The site on this Sphingomonas acyl-CoA thioesterase confronts a binder with mixed chemistry. Acidic D62 and E108 and basic R66, R104 and R111 share the surface with exposed loop backbone and nonpolar side chains such as A38, V89 and L101. All structures and binding effects described here are computed, not measured.

Target sequence: MLGHINNVAMAALFESGRVRFNKAMDLSGWHGHRWLVAKVEINYLAEGHFPGDVEIATGVGDIGTRSWYLLSTAFQNGEPIATCDTVIVMSGGVNATALPLEFRAGLEAHRIRRG

Starting antibody Fv: VH: QVQLQESGPGLVKPSETLSLTCTVSGGSVSSSSYYWGWIRQPPGKGLEWIGSIYRGESTNYNPSLKSRVTISVDTSKNQFSLKMNSMTAADTAVYYCAREIPDINLSTLGTIPDYLEYWGQGTLVTVSS VL: QSALTQPPSVSGAPGQRVAISCTGSSANIGADSLVHWYQQLPRTAPKLLIYGNDERYSGVPDRFSGSQSGTSASLVITGLQPEDEADYFCQSYDYGLKAGVFGTGTKVTVL

Predicted starting complex, target first:
Amino acid sequence: MLGHINNVAMAALFESGRVRFNKAMDLSGWHGHRWLVAKVEINYLAEGHFPGDVEIATGVGDIGTRSWYLLSTAFQNGEPIATCDTVIVMSGGVNATALPLEFRAGLEAHRIRRG
Amino acid sequence: QVQLQESGPGLVKPSETLSLTCTVSGGSVSSSSYYWGWIRQPPGKGLEWIGSIYRGESTNYNPSLKSRVTISVDTSKNQFSLKMNSMTAADTAVYYCAREIPDINLSTLGTIPDYLEYWGQGTLVTVSS
Amino acid sequence: QSALTQPPSVSGAPGQRVAISCTGSSANIGADSLVHWYQQLPRTAPKLLIYGNDERYSGVPDRFSGSQSGTSASLVITGLQPEDEADYFCQSYDYGLKAGVFGTGTKVTVL
């Protein structure tokens, strides 16, 4: 496929990056909890193109009582082309639940500054 | 580790303005991750949340005190402050500063002040002639 | 003003179980606002015990536990010890007031 990366494709790339990040942190291993994406904010900085590799870097932003930010940047040819801020809420079934202390500590260990 | 210390006058005359300062050490008052709050406790009584400030600009105040209260941040001194106008004897209390963890507002997806993780040791303010 | 209501006092002998209720409203606990608990030893600042209804803060013994149901919450102390003699406050956010609200406070006496 040739052409510029549209907004739906960019969102899909950021989602894939979050999935990889969560697996790398072993966050998907927290049984009995579901993670709900509550907000996604994408800022487009430059036009990206297919074919061509897009690299996604993801880290942890602000951490709340039952939510946290994932902060992502998309790069193509070493240049930032978009950012994505994602708010995730921890769910214990019907209602959102507070982050267990150990889970919060894991998030803190991967925290990055927003800049 | 983060430590909080209140400072200010222990005695205030009726109708005057209370000004208290909380000095933060072992952390930064400019962190975008926390609310910075004030709580008071009249002698022998319960706790009353006064208000807090988020990201140096977004304030949330107890409605019963809102008309008299201003909370502000001084990043150069790593401090945040409480001003309370028109003091009366009923305002005599121990005043605490605290670092608050935010929560998500599930209806608006904004942030609200939630629990008080670290507290200062408190400073007694007496309102008397 | 919709303060959270707690019993003024509870007591128990060493080793016993005591429970402290925290009754709120549809504007706070009943609106899915989380409940937090603080211990205040005599002549000291409060300190965090339980956050998010049931999560113990760092260093808090497992004889302290919290729960929430409907518009109410509960703090339970099992194996009551003399050092548990203190005032205990619940706290939640009230969406109507757009403010944090504390419970009325409960004095725990160890007999």

Heavy- and light-chain positions carry the prefixes H: and L:, while target residues have none, and numbering is sequential along each chain. Each round mutates the best design so far, called the reference.

Round 1 combines S to R at position H:33, Y to R at H:34, D to R at H:114 and G to E at L:52. H:S33 hydrogen-bonds to D62 and R111, and H:D114 to T65; H:Y34 grazes E108 and R111, and L:G52 grazes A98. Binding-wise, the variant is predicted to be severely impaired. No reliable pose emerges. New arginines near R111 may be repelled, but no single mutation can be blamed.

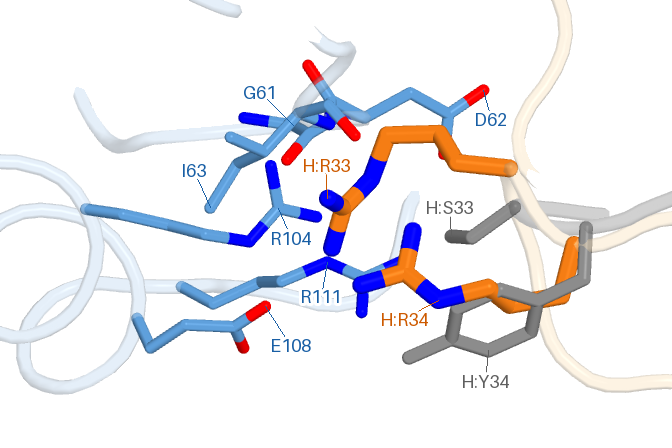
S to R at H:33 and Y to R at H:34, overlaid on the earlier pose near D62, E108 and R111, with old side chains gray, new ones orange and target residues blue. Only one of the repeated predictions is pictured each time, with dashes for its possible hydrogen bonds; some don't hold up in repeat predictions, and the text doesn't count them.

Round 2 makes S to G at H:32, R to M at H:55, D to N at L:32 and G to A at L:100. H:S32 brushes D62, H:R55 forms a salt bridge with it, and L:G100 has no steady contact. L:D32 has a salt bridge and backbone hydrogen bond to R66 and touches N95. Predicted affinity goes up, and this becomes the reference. L:N32 keeps only the backbone bond, and H:G32 and H:M55 make glancing contacts. Both salt bridges appear dispensable, although the contacts do not explain the gain.

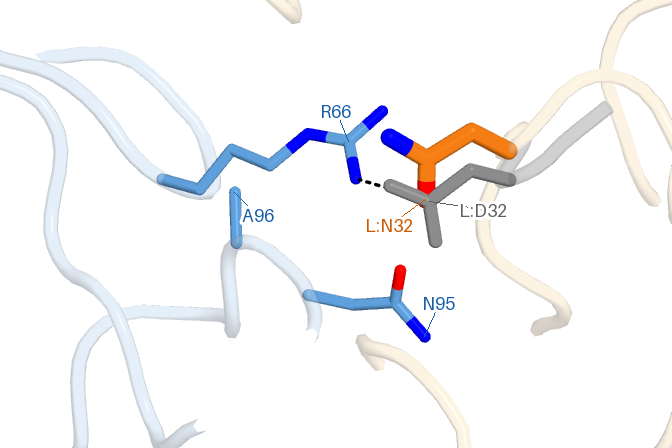
D to N at L:32, with R66, N95 and A96.

Round 3 tests I to L at H:104, N to G at L:32 and Y to F at L:95. H:I104 rests on S67, L:N32 has its backbone bond to R66, and L:Y95 lacks a steady contact. Introducing these mutations lowers predicted affinity. L:G32 keeps the bond, while H:L104 spreads onto G64, W68 and Y69. The pose shifts, costing the H:S33 bond to D62 and H:I101 packing against G64, which may outweigh the new contacts.

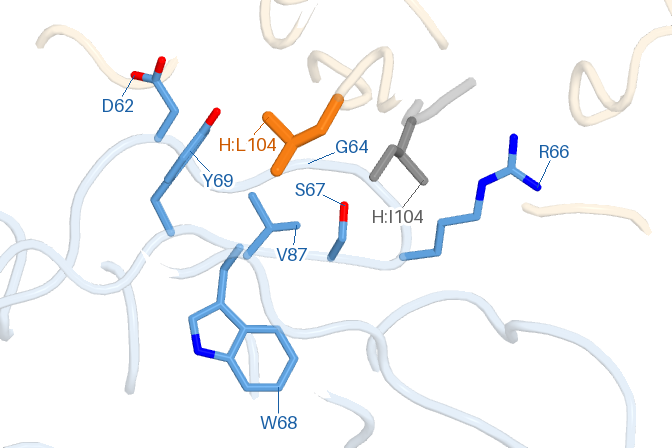
I to L at H:104, with G64, S67, W68 and Y69.

Round 4 makes S to K at H:30, L to I at H:106, L to M at H:109 and S to G at L:33. H:L109 lies against A38 and K39; H:S30 grazes R113, and H:L106 and L:S33 graze R66. What this set does to modelled binding is weaken it. H:I106 reaches A38 and K39, and H:M109 contacts K39 and Y69. The accompanying pose shift may be responsible, since it breaks hydrogen bonds from H:S33 to D62 and from L:Y51 to L101.

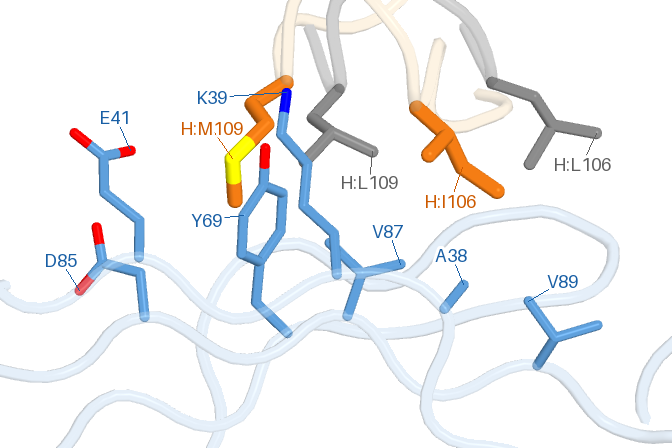
L to M at H:109 and L to I at H:106, with A38, K39 and Y69 and the old binder overlaid on the new pose.

Round 5 combines G to V at H:32, Y to M at H:34 and L to V at H:109. H:G32 skims D62 and R111, H:Y34 skims R104 and E108, and H:L109 covers A38 and K39. If these mutations are made, predicted binding goes down sharply. The first two positions keep their faint contacts, but H:V109 no longer holds the target. Valine is plausibly too short, though its effect is not isolated.

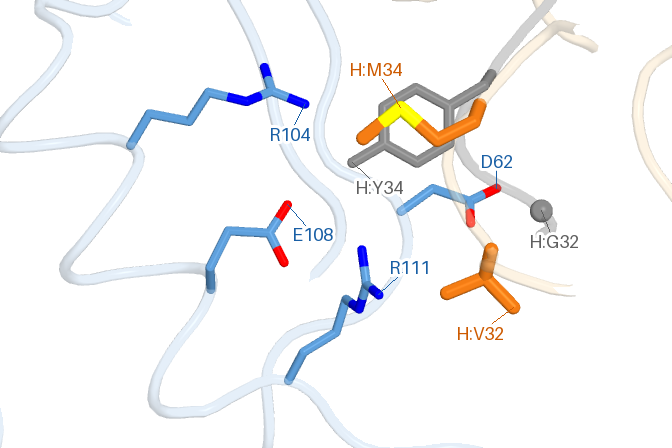
G to V at H:32 and Y to M at H:34, with D62, R104, E108 and R111.

Round 6 changes only D to G at H:114, where aspartate hydrogen-bonds to T65. Binding-wise, the variant is predicted to be improved, and it becomes the reference. Glycine only skims T65, and H:S33 loses its D62 bond, but H:I101 gains a backbone bond to T65, H:S33 meets I63 and H:L106 meets V89. Removing a charged side chain probably lets the heavy chain's third binding loop, CDR-H3, settle more favorably.

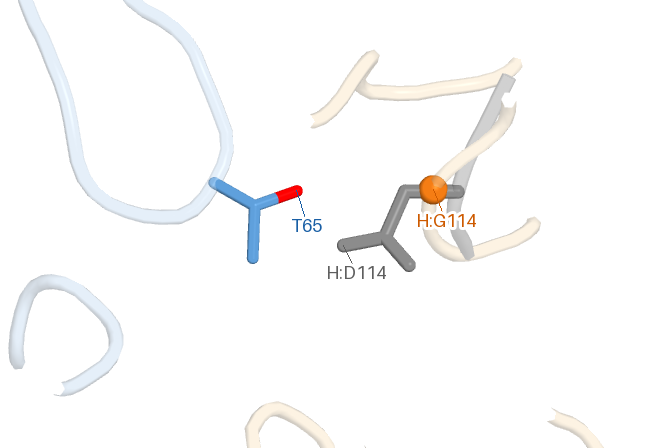
D to G at H:114, with T65.

Round 7 makes L to K at H:109, where leucine lies against A38 and K39. Predicted affinity falls steeply. The model finds no dependable pose, plausibly because a positive charge beside K39 replaces a nonpolar contact.

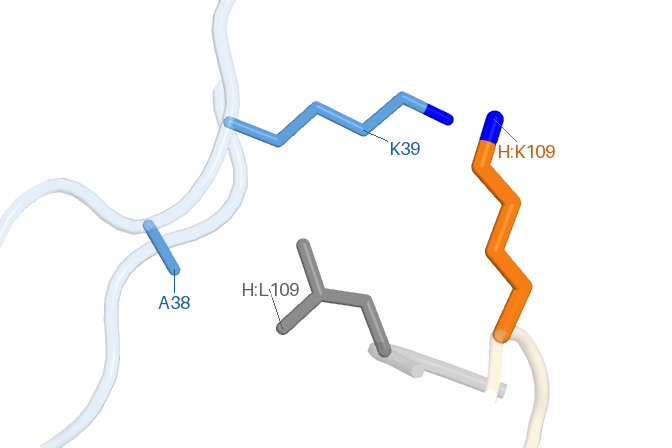
L to K at H:109, overlaid on the earlier pose near A38 and K39.

Round 8 tests Y to R at L:51. This framework tyrosine lies across A98, L99 and L101 and hydrogen-bonds to the backbone of both leucines. Introducing arginine greatly lowers predicted affinity. Only the L99 bond and L101 packing survive, and L:E55 leaves P100. A flexible, charged chain seems a poor substitute for a ring that covers nonpolar surface while positioning a hydroxyl.

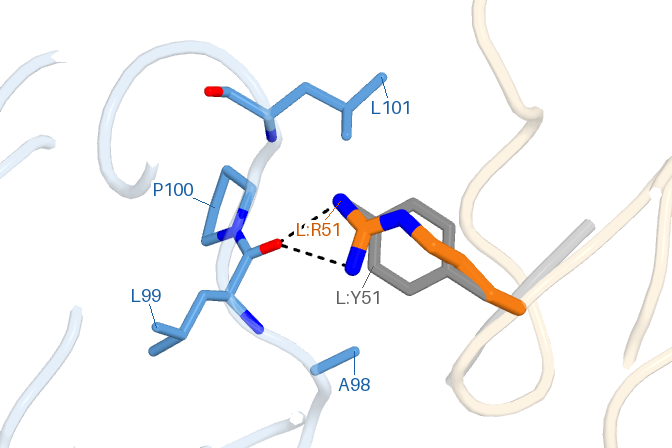
Y to R at L:51, with A98, L99, P100 and L101.

Round 9 makes I to T at H:104, where isoleucine rests on S67. What threonine does to modelled binding is weaken it greatly. It hydrogen-bonds to S67, but this apparently cannot repay the lost nonpolar bulk near V87 and V89.

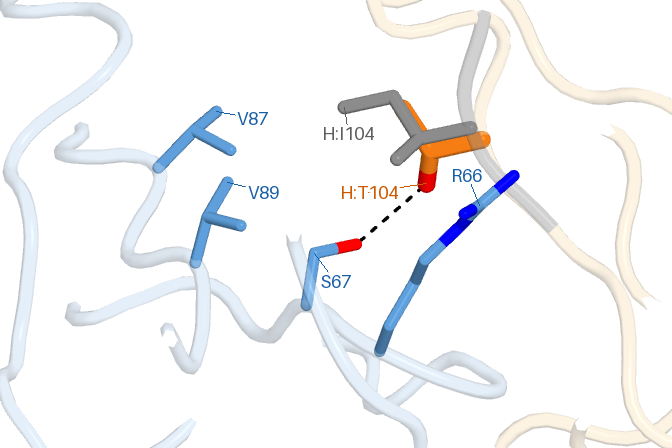
I to T at H:104, with R66, S67, V87 and V89.

Round 10 combines M to R at H:55, G to S at L:96 and K to N at L:98, none of which holds a steady target contact beforehand. If these mutations are made, predicted binding stays about the same, and the reference is retained. H:R55 regains its salt bridge with D62 but sits near R113, so attraction and repulsion may cancel. The light-chain positions remain out of contact.

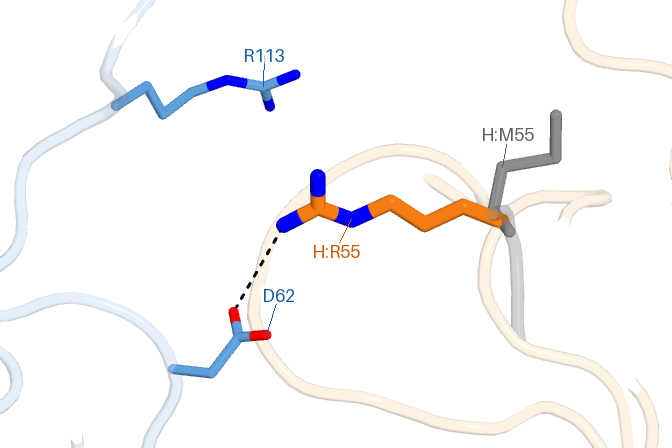
M to R at H:55, with D62 and R113.

Round 11 changes L to Q at L:34, where leucine presses against R66 and A98. Binding-wise, the variant is predicted to be badly impaired. Glutamine merely brushes T65, R66 and A96 through A98, and a new H:I104 backbone bond to R66 does not compensate. The position likely needs nonpolar contact, which an amide supplies poorly.

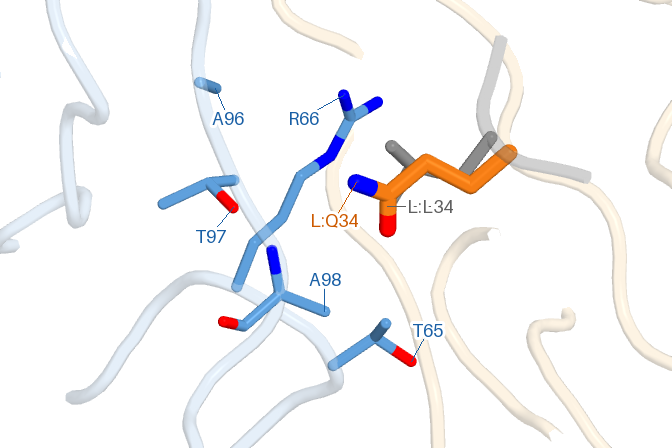
L to Q at L:34, with T65, R66, A96 and A98.

Round 12 makes G to D at H:32, where glycine lightly touches D62, R111 and R113. Predicted affinity goes down. The aspartate lies close to D62, and H:S33 loses contact with I63. Repulsion between the acids is a likely cause, despite the nearby arginines.

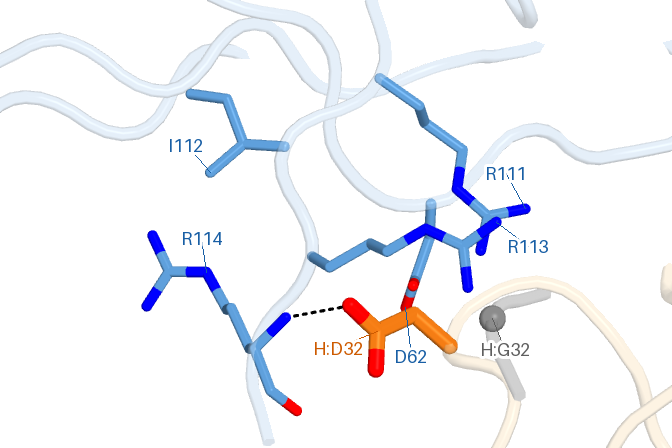
G to D at H:32, with D62, R111 and R113.

Round 13 tests Y to K at H:115, where tyrosine leans on T65. Introducing lysine markedly lowers predicted affinity. Its charge lands near R104, and contacts with I63, V89 and L101 disappear elsewhere. Lost ring packing and repulsion probably both contribute.

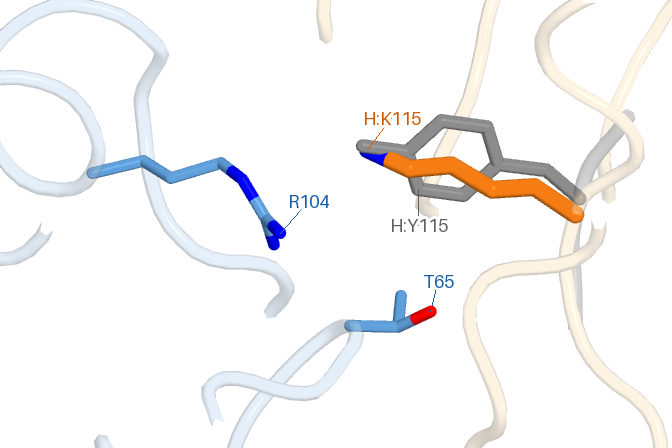
Y to K at H:115, with T65 and R104.

Round 14 combines S to E at H:31, L to V at L:34 and K to N at L:98. H:S31 grazes R113, L:L34 contacts R66 and A98, and L:K98 has no steady partner. What this set does to modelled binding is strengthen it, giving a new reference. H:E31 packs against R111 and forms a salt bridge with it, despite nearby E108, while L:V34 keeps the R66 contact. Backbone bonds appear from H:S33 to D62 and from H:I104 and L:A31 to R66. These additions could explain the gain, but no mutation is isolated.

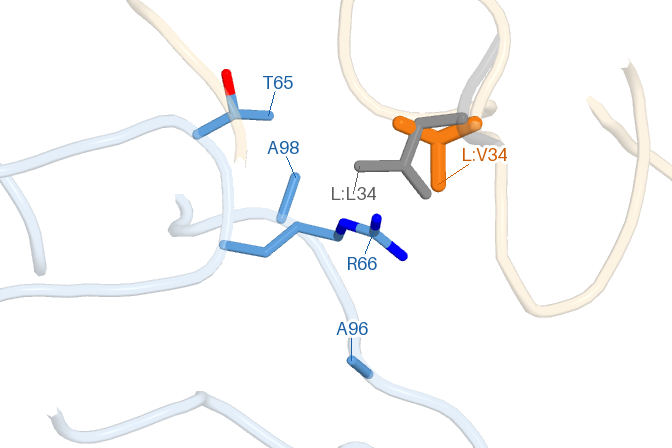
L to V at L:34, with T65, R66, A96 and A98.

Round 15 makes S to K at H:33, Y to K at H:34 and N to D at L:32. H:S33 hydrogen-bonds to D62, I63 and R111, H:Y34 to E108, and L:N32 through its backbone to R66. If these mutations are made, predicted binding goes down. H:K34 pairs with E108 and L:D32 with R66, but H:K33 loses serine's bonds, H:K34 sits near R111, and the H:E31 salt bridge breaks. The new ion pairs seem worth less than the network they displace.

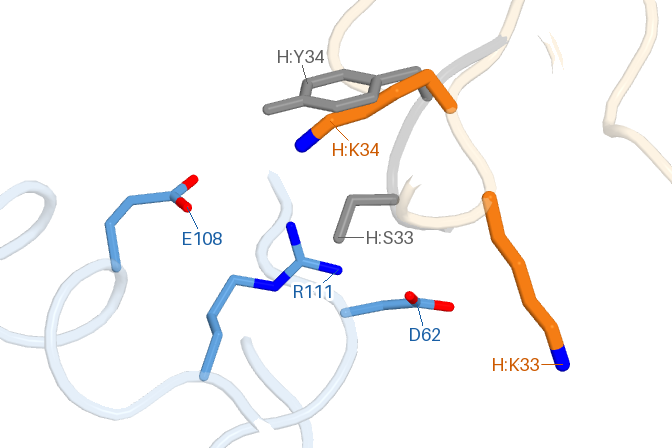
S to K at H:33 and Y to K at H:34, with D62, E108 and R111 and the old binder overlaid on the new pose.

The best design carries the mutations of rounds 2, 6 and 14. It is predicted to bind far better than the start, with a confidently modelled interface.

Final Fv: VH: QVQLQESGPGLVKPSETLSLTCTVSGGSVSEGSYYWGWIRQPPGKGLEWIGSIYMGESTNYNPSLKSRVTISVDTSKNQFSLKMNSMTAADTAVYYCAREIPDINLSTLGTIPGYLEYWGQGTLVTVSS VL: QSALTQPPSVSGAPGQRVAISCTGSSANIGANSVVHWYQQLPRTAPKLLIYGNDERYSGVPDRFSGSQSGTSASLVITGLQPEDEADYFCQSYDYGLNAAVFGTGTKVTVL

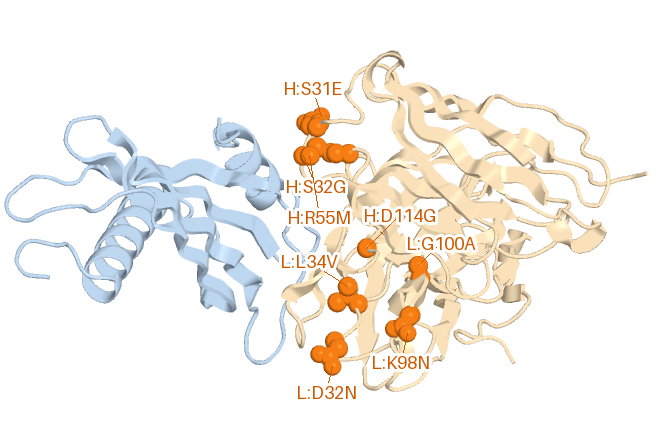
The final complex, with the target pale blue, the binder pale orange and side chains that differ from the start as orange spheres.

For this target, the predictions favor backbone hydrogen bonds to T65 and R66, supported by nonpolar packing. H:I101 through H:I104 form this core, with H:D103 pairing with R66 and H:L106 on V89. They favor isoleucine at H:104, leucine at H:109 against A38 and K39, and tyrosines at H:115 against T65 and at L:51 across A98 to L101. L:34 suits leucine or valine, and H:114 suits glycine. Around D62 and R111, the favored arrangement is glutamate at H:31, glycine at H:32 and serine at H:33, although these are supported mainly as a group. The predictions disfavor polar replacements at the packing positions, an acid at H:32 beside D62, and positive charge near K39, R104 or R111. On this mixed surface, an added salt bridge is no guarantee of higher predicted affinity, because a like charge is often close by.